The target is a bacterial TNT domain-containing protein.

Target sequence: MKLPVGTLVDRYGYPGGTFVSPVGTPYPMRALPPGSNQKPYTIYKVLKPIDNVAASKIMPWFGEIGLGIQYELPKSVKSYIEAEHLEEVKIGNVKN

Starting nanobody, numbered sequentially rather than by an antibody scheme: EVQLVESGGGLVQAGGSLRLSCVASGITLKNNILAWYRQPPGNERDWVATIVLDLTSYADSVKGRFTVSRDNAKNTLYLQMNSLEPEDTATYYCWDGNNRIWGQGTLVTVSS

Structure prediction before any mutation:
Amino acid sequence: MKLPVGTLVDRYGYPGGTFVSPVGTPYPMRALPPGSNQKPYTIYKVLKPIDNVAASKIMPWFGEIGLGIQYELPKSVKSYIEAEHLEEVKIGNVKN
Amino acid sequence: EVQLVESGGGLVQAGGSLRLSCVASGITLKNNILAWYRQPPGNERDWVATIVLDLTSYADSVKGRFTVSRDNAKNTLYLQMNSLEPEDTATYYCWDGNNRIWGQGTLVTVSS
């Protein structure tokens, strides 16, 4: 699938990874490994369309419910930031 | 006490419109990551739309038909649903990502 311009995604993790979710996906629905919520939480906005994205529902894992949407990007978040397909959204002092 | 309370659901014919509200108490929505989810009968809870600051994002199935918005003065999140289809039948929930709380849900039934 394609992520169109204006899409908001987020990630618990560093920009070297390839997985993002629709912004605000509840943490238990992400079914991430224990301790993932200690990694940086970052929101990204799509500035140029991202093609060949694999979208799936996450199965229950690590004792979490899962069932959130996961996007797997063909390249790292960092690569797309450098190519100006993604930009970080600054949300100020809002905790998550 | 911190609460989110949805309202505005009901029975509507296909092609119709509804506006859902989610009123917050005990917290302020202004800078929060806010979302609508829906759970069709017998199915899992699915993402519909998110708003953070002045930015919005939508699931493909609702783009062009649904609009999420926030009224900071009323501390209320809205979902305007137009061109409703029977597949939009679900219980709709609001979600505050910062406080990690759900509303109780409001049922929307779209008949053909």
């Amino acid at each position: 699938m394609k992520l169109p311009v204006g899409t908001l995604v987020d990630r618990y993790g560093y920009p070297g990874g390839t997985f993002v979710s629709p912004v605000g996906t509840p943490y238990p629905m992400r079914a991430l490994p224990p301790g993932s919520n200690q990694k940086p939480y970052t929101i990204y906005k799509v500035l140029k369309p991202i093609d060949n994205v694999a979208a799936s529902k996450i199965m229950p894992w690590f004792g979490e419910i899962g069932l959130g949407i996961q996007y797997e990007l063909p390249k790292s978040v960092k690569s797309y930031i450098e190519a100006e397909h993604l930009e970080e959204v600054k949300i100020g002092n809002v905790k998550n | 006490e911190v609460q989110l309370v949805e309202s505005g659901g009901g029975l509507v014919q296909a092609g119709g419109s509804l506006r859902l509200s989610c009123v917050a108490s005990g917290i302020t929505l202004k800078n929060n990551i806010l979302a609508w989810y829906r759970q069709p009968p017998g199915n899992e809870r699915d993402w519909v739309a998110t708003i953070v600051l002045d930015l919005t994002s939508y699931a493909d199935s609702v783009k062009g038909r649904f609009t999420v918005s926030r009224d900071n003065a009323k501390n209320t999140l809205y979902l305007q649903m137009n061109s409703l289809e029977p597949e939009d039948t679900a219980t709709y929930y609001c979600w505050d990502g910062n406080n990690r709380i759900w509303g109780q849900g409001t049922l929307v039934t779209v008949s053909s």

All structures and binding effects described here are computed, and however plausible they look, none has been measured.

## Trial 1: Ile33 and Gly97

Mutating the binder's isoleucine 33 to leucine and glycine 97 to tyrosine gives a design that ranks lower than its parent, the starting nanobody. In the parent, Ile33 of CDR1 rests against the target's Val23, Tyr41 and Asn96, while Gly97 of CDR3 only grazes target Asn96. The variant cannot be placed reliably on the target, and either mutation could be responsible.

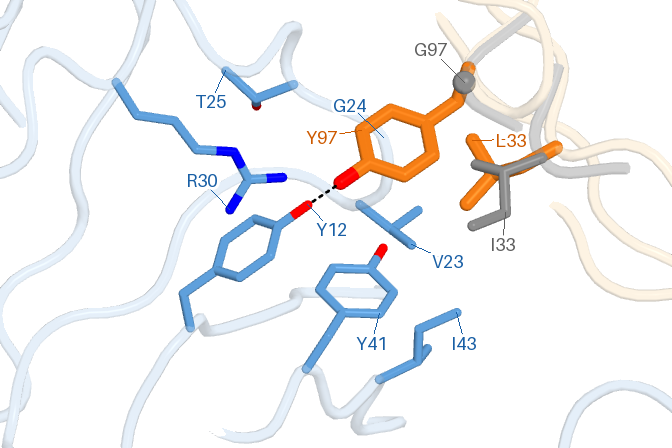
Isoleucine 33 to leucine and glycine 97 to tyrosine near target Val23, Gly24 and Tyr41, with old side chains gray, new ones orange and target residues blue. Here and below, any dashes link polar atoms that lie close in one sampled model; the text goes by what most predictions agree on, which may be fewer bonds.

## Trial 2: Leu53

With leucine 53 to glycine in CDR2, the design ranks about level with the parent. Leu53 leans on the target's Ile91, which glycine hardly reaches, but the binder's Val52 picks up a contact with target Val94. Either the leucine contributes little or its neighbor compensates. The parent is kept.

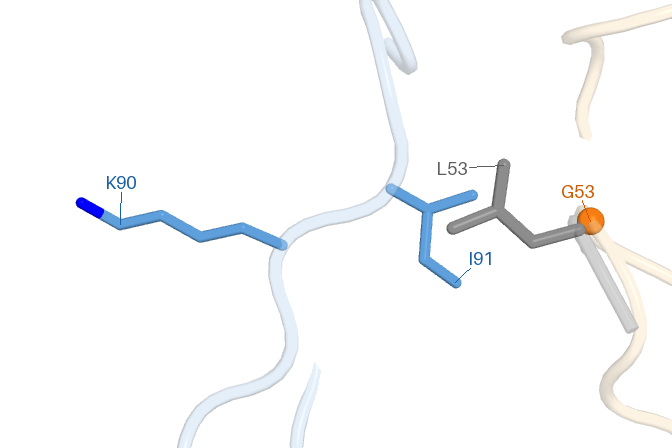
Leucine 53 to glycine, beside target Lys90 and Ile91.

## Trial 3: Ile33 and Ser57

Isoleucine 33 to arginine, together with serine 57 to phenylalanine, ranks lower. The parent's Ser57, in CDR2, lies against the target's Leu8 and hydrogen-bonds to its backbone. No dependable binding mode emerges for the variant. A charge beside target Val23 and a ring in place of a small polar residue are both plausible liabilities.

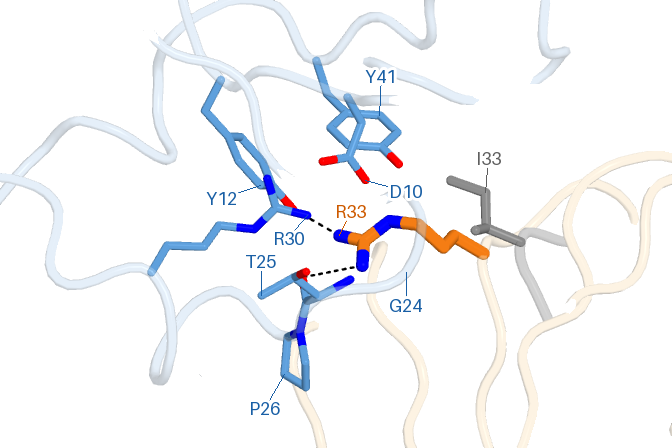
Isoleucine 33 to arginine, near target Asp10, Tyr12 and Tyr41.

## Trial 4: Ser57

On its own, serine 57 to tryptophan also ranks lower. The variant's placement is uncertain, so its contacts cannot be read. Serine sits close enough to the target's Leu8 strand to bond with its backbone, which suggests there is little room for an indole ring.

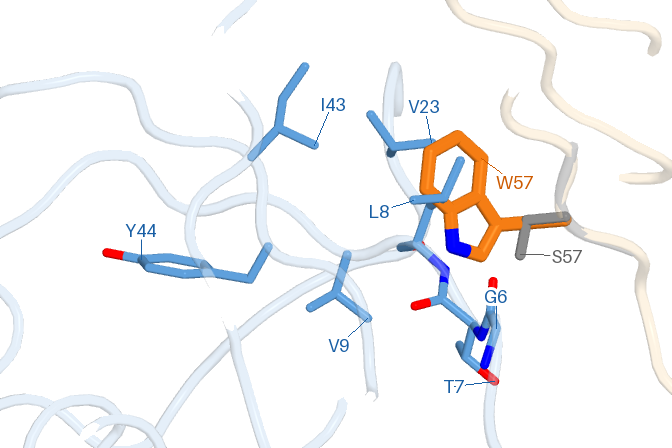
Serine 57 to tryptophan, laid onto the parent's pose near target Thr7, Leu8 and Val23.

## Trial 5: Ser57

The design ranks lower with serine 57 to glutamine, and again has no well-defined position on the target. Glutamine can form hydrogen bonds, but it is longer than serine. Polarity alone therefore seems insufficient beside target Leu8, and size probably matters.

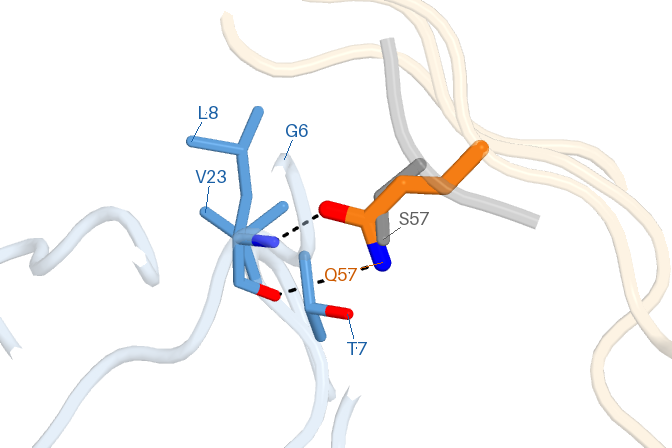
Serine 57 to glutamine, near target Gly6, Thr7 and Leu8.

## Trial 6: Asn32 and Leu53

Asparagine 32 to aspartate with leucine 53 to valine leaves the rank essentially unchanged. Neither residue at binder position 32 engages the target consistently, and the shorter Val53 only brushes target Ile91.

Elsewhere, the binder's Trp47 loses target Ile69, and Ser57 loses its hydrogen bond to target Leu8. Binder Asn98 trades its hydrogen bond to target Lys95 for simple contact, and binder Arg100 meets target Tyr27. These shifts may offset one another, and the parent stays.

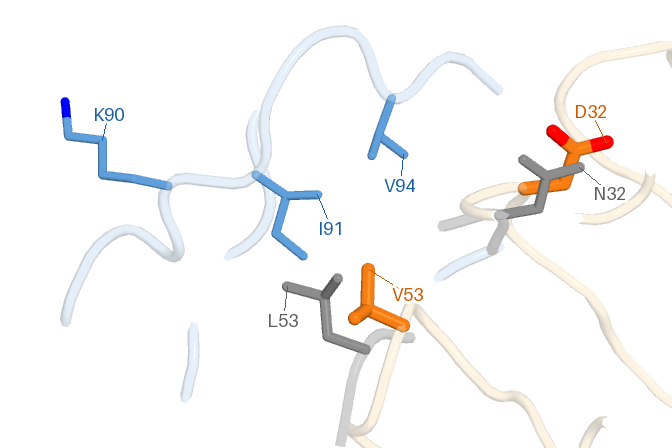
Leucine 53 to valine and asparagine 32 to aspartate, with target Lys90, Ile91 and Val94.

## Trial 7: Asn31 and Asn32

The CDR1 pair asparagine 31 to alanine and asparagine 32 to arginine ranks lower. Asn31 only skims the target's Val94 and Asn32 has no lasting partner, yet the variant fails to dock convincingly. The contacts do not explain this, though the loop's shape may be affected.

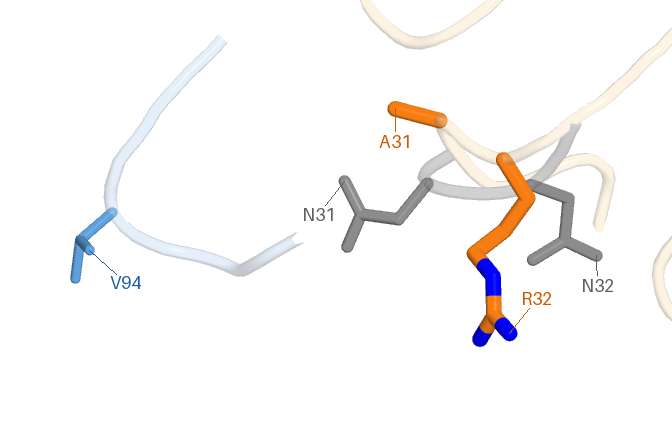
Asparagine 31 to alanine and asparagine 32 to arginine, with target Val94.

## Trial 8: Ser57 and Asn98

Serine 57 to valine plus asparagine 98 to aspartate ranks below the parent, and the modelled complex is unreliable. Both original residues hydrogen-bond to target backbone, Ser57 at Leu8 and Asn98, in CDR3, at Lys95. Valine lacks a hydroxyl and aspartate lacks an amide donor, so either change could disturb that pairing.

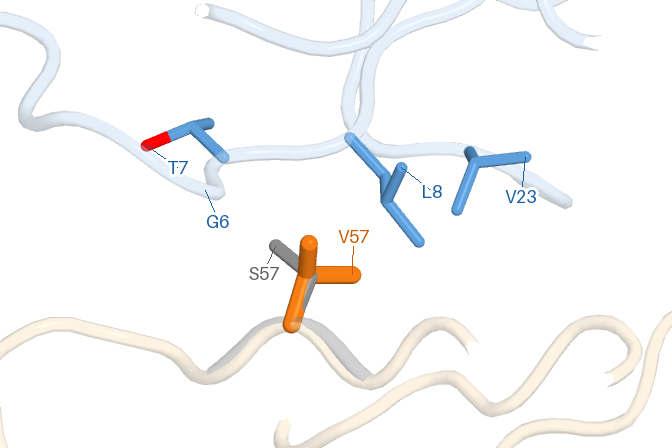
Serine 57 to valine, laid onto the parent's pose near target Thr7, Leu8 and Val23.

## Trial 9: Thr50 and Asn98

Threonine 50 to serine with asparagine 98 to glutamine ranks far higher, and this design becomes the parent. Like the threonine, Ser50 in CDR2 touches the target's Val23 and hydrogen-bonds to its backbone. Gln98 likewise keeps the bond to the backbone of target Lys95.

These unchanged partners do not account for so large a gain. Dropping a methyl group at one site and adding reach at the other may let the surfaces settle better, but neither mutation can be credited separately.

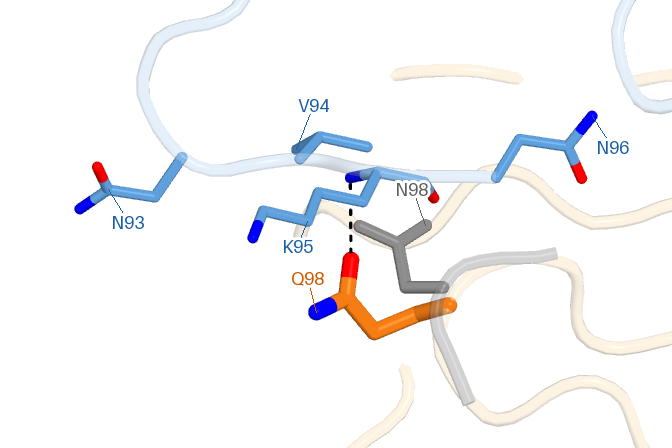
Asparagine 98 to glutamine, near target Val94, Lys95 and Asn96.

## Trial 10: Ser50 and Thr56

Against the new parent, serine 50 to tyrosine with threonine 56 to asparagine ranks far lower and yields no trustworthy pose. Thr56 only grazes the target's Gly6 and Leu8, whereas Ser50 is held close against target Val23. Crowding by the tyrosine ring is a likely cause, although the asparagine may contribute.

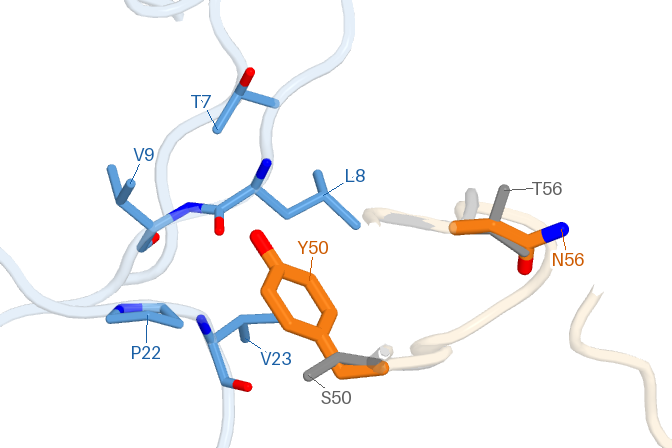
Serine 50 to tyrosine and threonine 56 to asparagine, laid onto the parent's pose near target Leu8, Pro22 and Val23.

## Trial 11: Arg100

Changing arginine 100 to glutamine in CDR3 lowers the rank. In this parent, Arg100 hydrogen-bonds to the target's Tyr12 and to the backbone of target Asn96. Gln100 bonds instead to the backbone of target Tyr27, and binder Ile33 gains contact with target Ile91. Arginine's long side chain and multiple donors apparently bridge a gap that glutamine cannot.

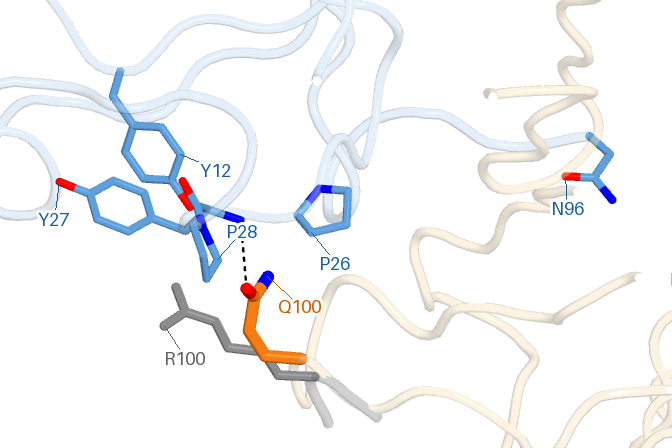
Arginine 100 to glutamine, with target Tyr12, Tyr27 and Asn96.

## Trial 12: Gln98

Glutamine 98 to tryptophan ranks far lower, leaving the binder's position in doubt. Both asparagine and glutamine here can hydrogen-bond to the backbone of target Lys95. A slender, flexible amide seems to suit this spot near the end of the target chain better than a broad, rigid ring.

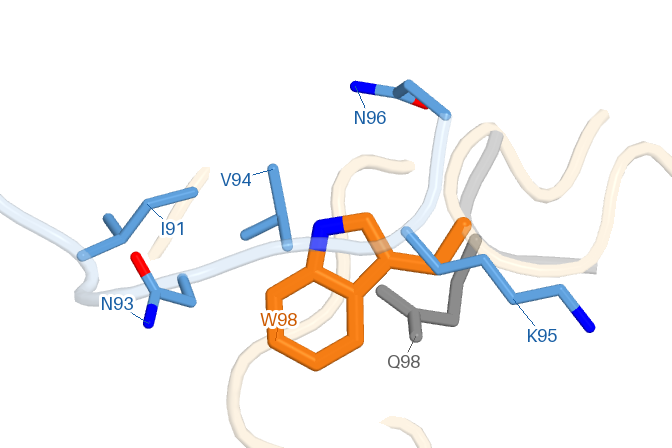
Glutamine 98 to tryptophan, near target Val94, Lys95 and Asn96.

## Trial 13: Ile33 and Ser57

Combining isoleucine 33 to methionine with serine 57 to threonine puts the design far lower, with no credible docking. Ile33 now nestles among the target's Val23, Tyr41, Ile43 and Val94. Methionine stays nonpolar but loses the branch, while threonine keeps the hydroxyl but adds a methyl beside target Leu8. At least one site appears sensitive to shape.

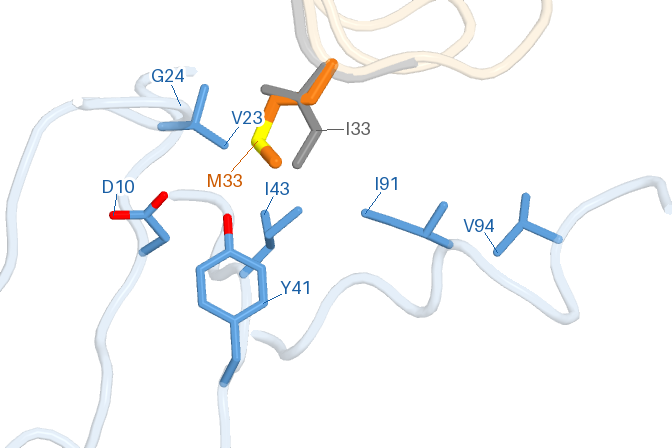
Isoleucine 33 to methionine, among target Val23, Tyr41, Ile43 and Val94.

## Trial 14: Arg100

A lower rank follows from arginine 100 to isoleucine. The hydrogen bonds to target Tyr12 and Asn96 disappear, and Ile100 finds no consistent partner, although binder Gln98 gains contact with target Val94. As with glutamine, the loss of arginine's polar reach is the likely cost.

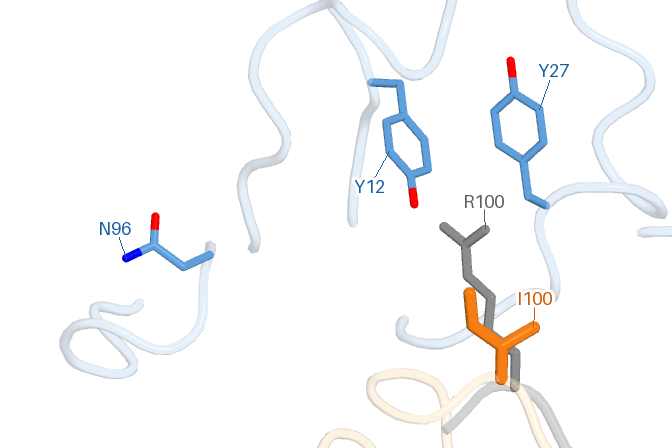
Arginine 100 to isoleucine, with target Tyr12, Tyr27 and Asn96.

## Trial 15: Ser50

Serine 50 to valine ranks far lower, and the complex is no longer predicted with confidence. Valine is about the size of the original threonine, which does dock, but has no hydroxyl. This suggests that hydrogen bonding to the backbone of target Val23 matters more here than nonpolar contact with its side chain.

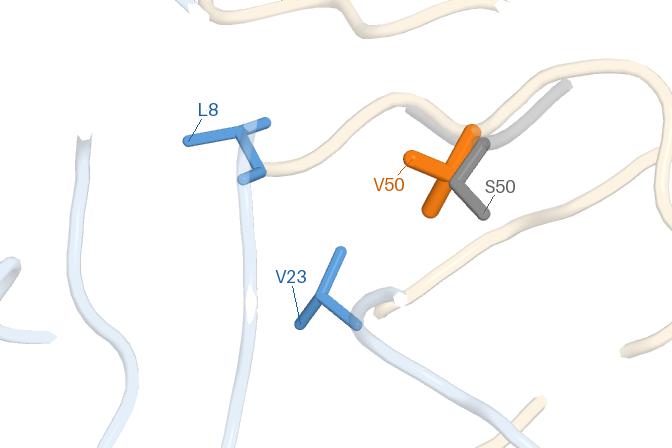
Serine 50 to valine, beside target Leu8 and Val23.

## Trial 16: Ile33 and Ser57

The design carrying isoleucine 33 to leucine and serine 57 to phenylalanine ranks far lower and has no settled pose. Leucine moves the branch point that faces the target's Val23 and Tyr41, and phenylalanine brings bulk to target Leu8. Since large residues at position 57 already fare poorly alone, the leucine cannot be judged from this pair.

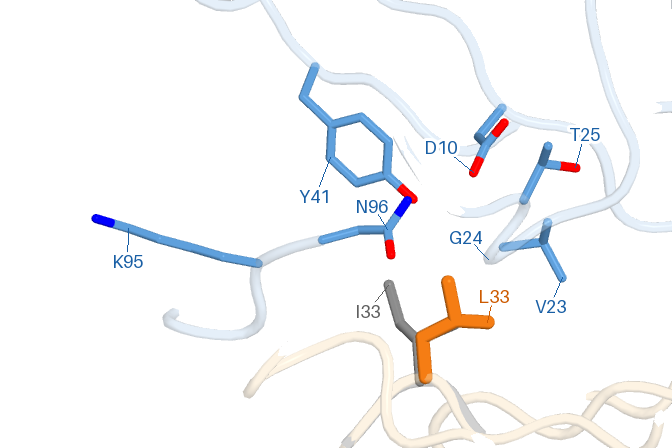
Isoleucine 33 to leucine, laid onto the parent's pose near target Val23, Gly24 and Tyr41.

## Trial 17: Val52 and Gly97

With valine 52 to serine and glycine 97 to leucine, the design ranks lower. Val52 lightly touches the target's Leu8 and Ile91, and Ser52 is similarly marginal at target Ile43 and Ile91. Leu97 reaches target Gly24 and Tyr41, where glycine merely skirts target Lys95 and Asn96.

Contact with target Val94 passes from binder Ile33 to Gln98, and the hydrogen bonds from Gln98 to target Lys95 and from Arg100 to target Tyr12 are lost. The leucine may not repay those losses, or the serine may sit poorly among nonpolar neighbors.

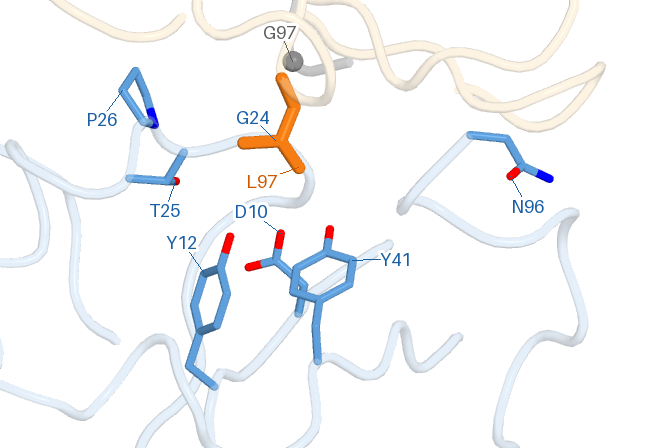
Glycine 97 to leucine, near target Tyr12, Gly24 and Tyr41.

## Trial 18: Ser57 and Gln98

Serine 57 to glutamine alongside glutamine 98 to tyrosine ranks far lower. No reliable arrangement replaces the parent's hydrogen bonds to the backbone of target Leu8 and Lys95. The result agrees with the single mutations to glutamine at 57 and to a large aromatic at 98, so both may contribute.

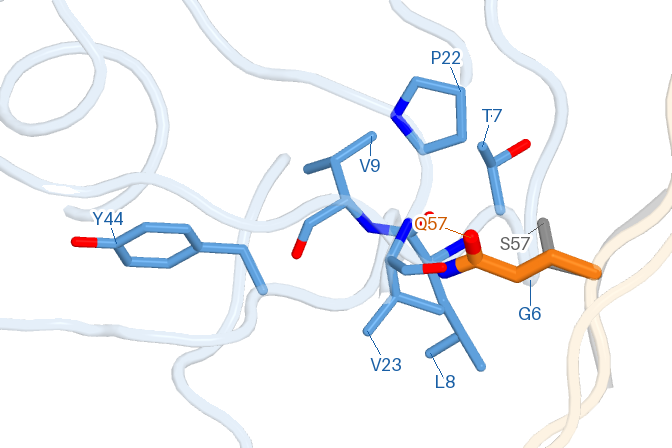
Serine 57 to glutamine, laid onto the parent's pose near target Thr7, Leu8 and Val9.

## Trial 19: Gly97

Glycine 97 to phenylalanine ranks higher and is kept. Where glycine offers almost no surface, the ring lies against the target's Tyr12, Gly24, Thr25 and Tyr41, and binder Leu55 gains contact with target Lys45. Binder Ile33 lets go of target Val94, Ser50 keeps only its hydrogen bond to target Val23, and Gln98 loses its bond to target Lys95.

A flat ring spanning this tyrosine-lined patch seems to outweigh those losses, covering more of it than leucine does. The tyrosine in trial 1 may therefore have suffered from its hydroxyl, its partner mutation or its different parent rather than from its size.

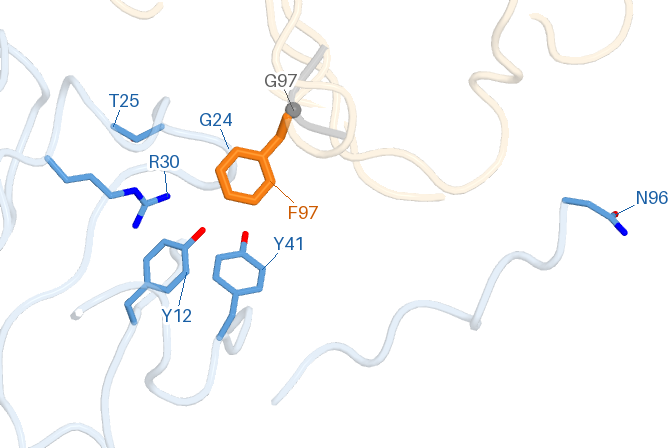
Glycine 97 to phenylalanine, among target Tyr12, Gly24, Thr25 and Tyr41.

## The resulting design

The best design overall carries threonine 50 to serine, glycine 97 to phenylalanine and asparagine 98 to glutamine. It ranks far higher than the starting nanobody, and its interface is predicted with confidence.

Final sequence: EVQLVESGGGLVQAGGSLRLSCVASGITLKNNILAWYRQPPGNERDWVASIVLDLTSYADSVKGRFTVSRDNAKNTLYLQMNSLEPEDTATYYCWDFQNRIWGQGTLVTVSS

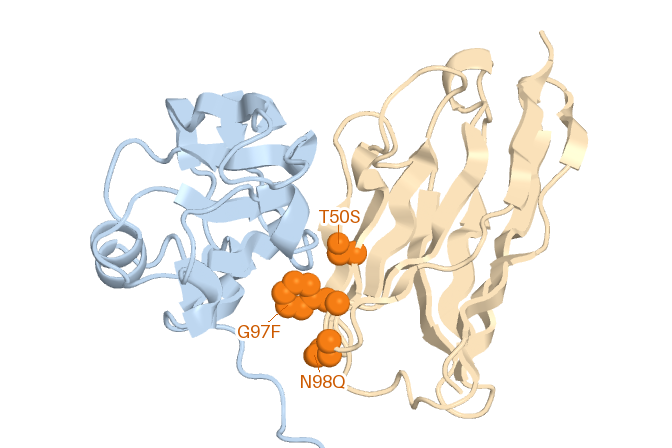
The whole final complex, with the target pale blue, the binder pale orange and side chains that differ from the start as orange spheres.

## What the target wants

The predictions favor a binder that covers the target's loop from Val23 to Pro26 and pairs with its backbone. Binder Ser50 and Trp95 hydrogen-bond to target Val23 and Gly24, while Ile33 and Phe97 supply nonpolar surface around target Tyr41. The framework, never mutated here, also takes part. Its Tyr37 and Trp102 meet target Pro26, Trp47 covers target Pro22 and Ile69, and Glu44 and Asp46 form salt bridges with target Lys57.

In the binder, the preferred side chains are small and hydroxyl-bearing at 50, serine at 57 against target Leu8, and a nonpolar aromatic at 97. An amide at 98 and arginine at 100 are also favored, although neither is a steady contact in the final model. Isoleucine is the safest choice at 33, with the caveat that its replacements all come paired with other mutations. Position 53 tolerates smaller residues.

The predictions argue against extra bulk at 57, large rings at 98, losing the hydroxyl at 50 and replacing Arg100. Of the places tried, only position 97 rewards a ring, where it covers target surface that glycine leaves unused.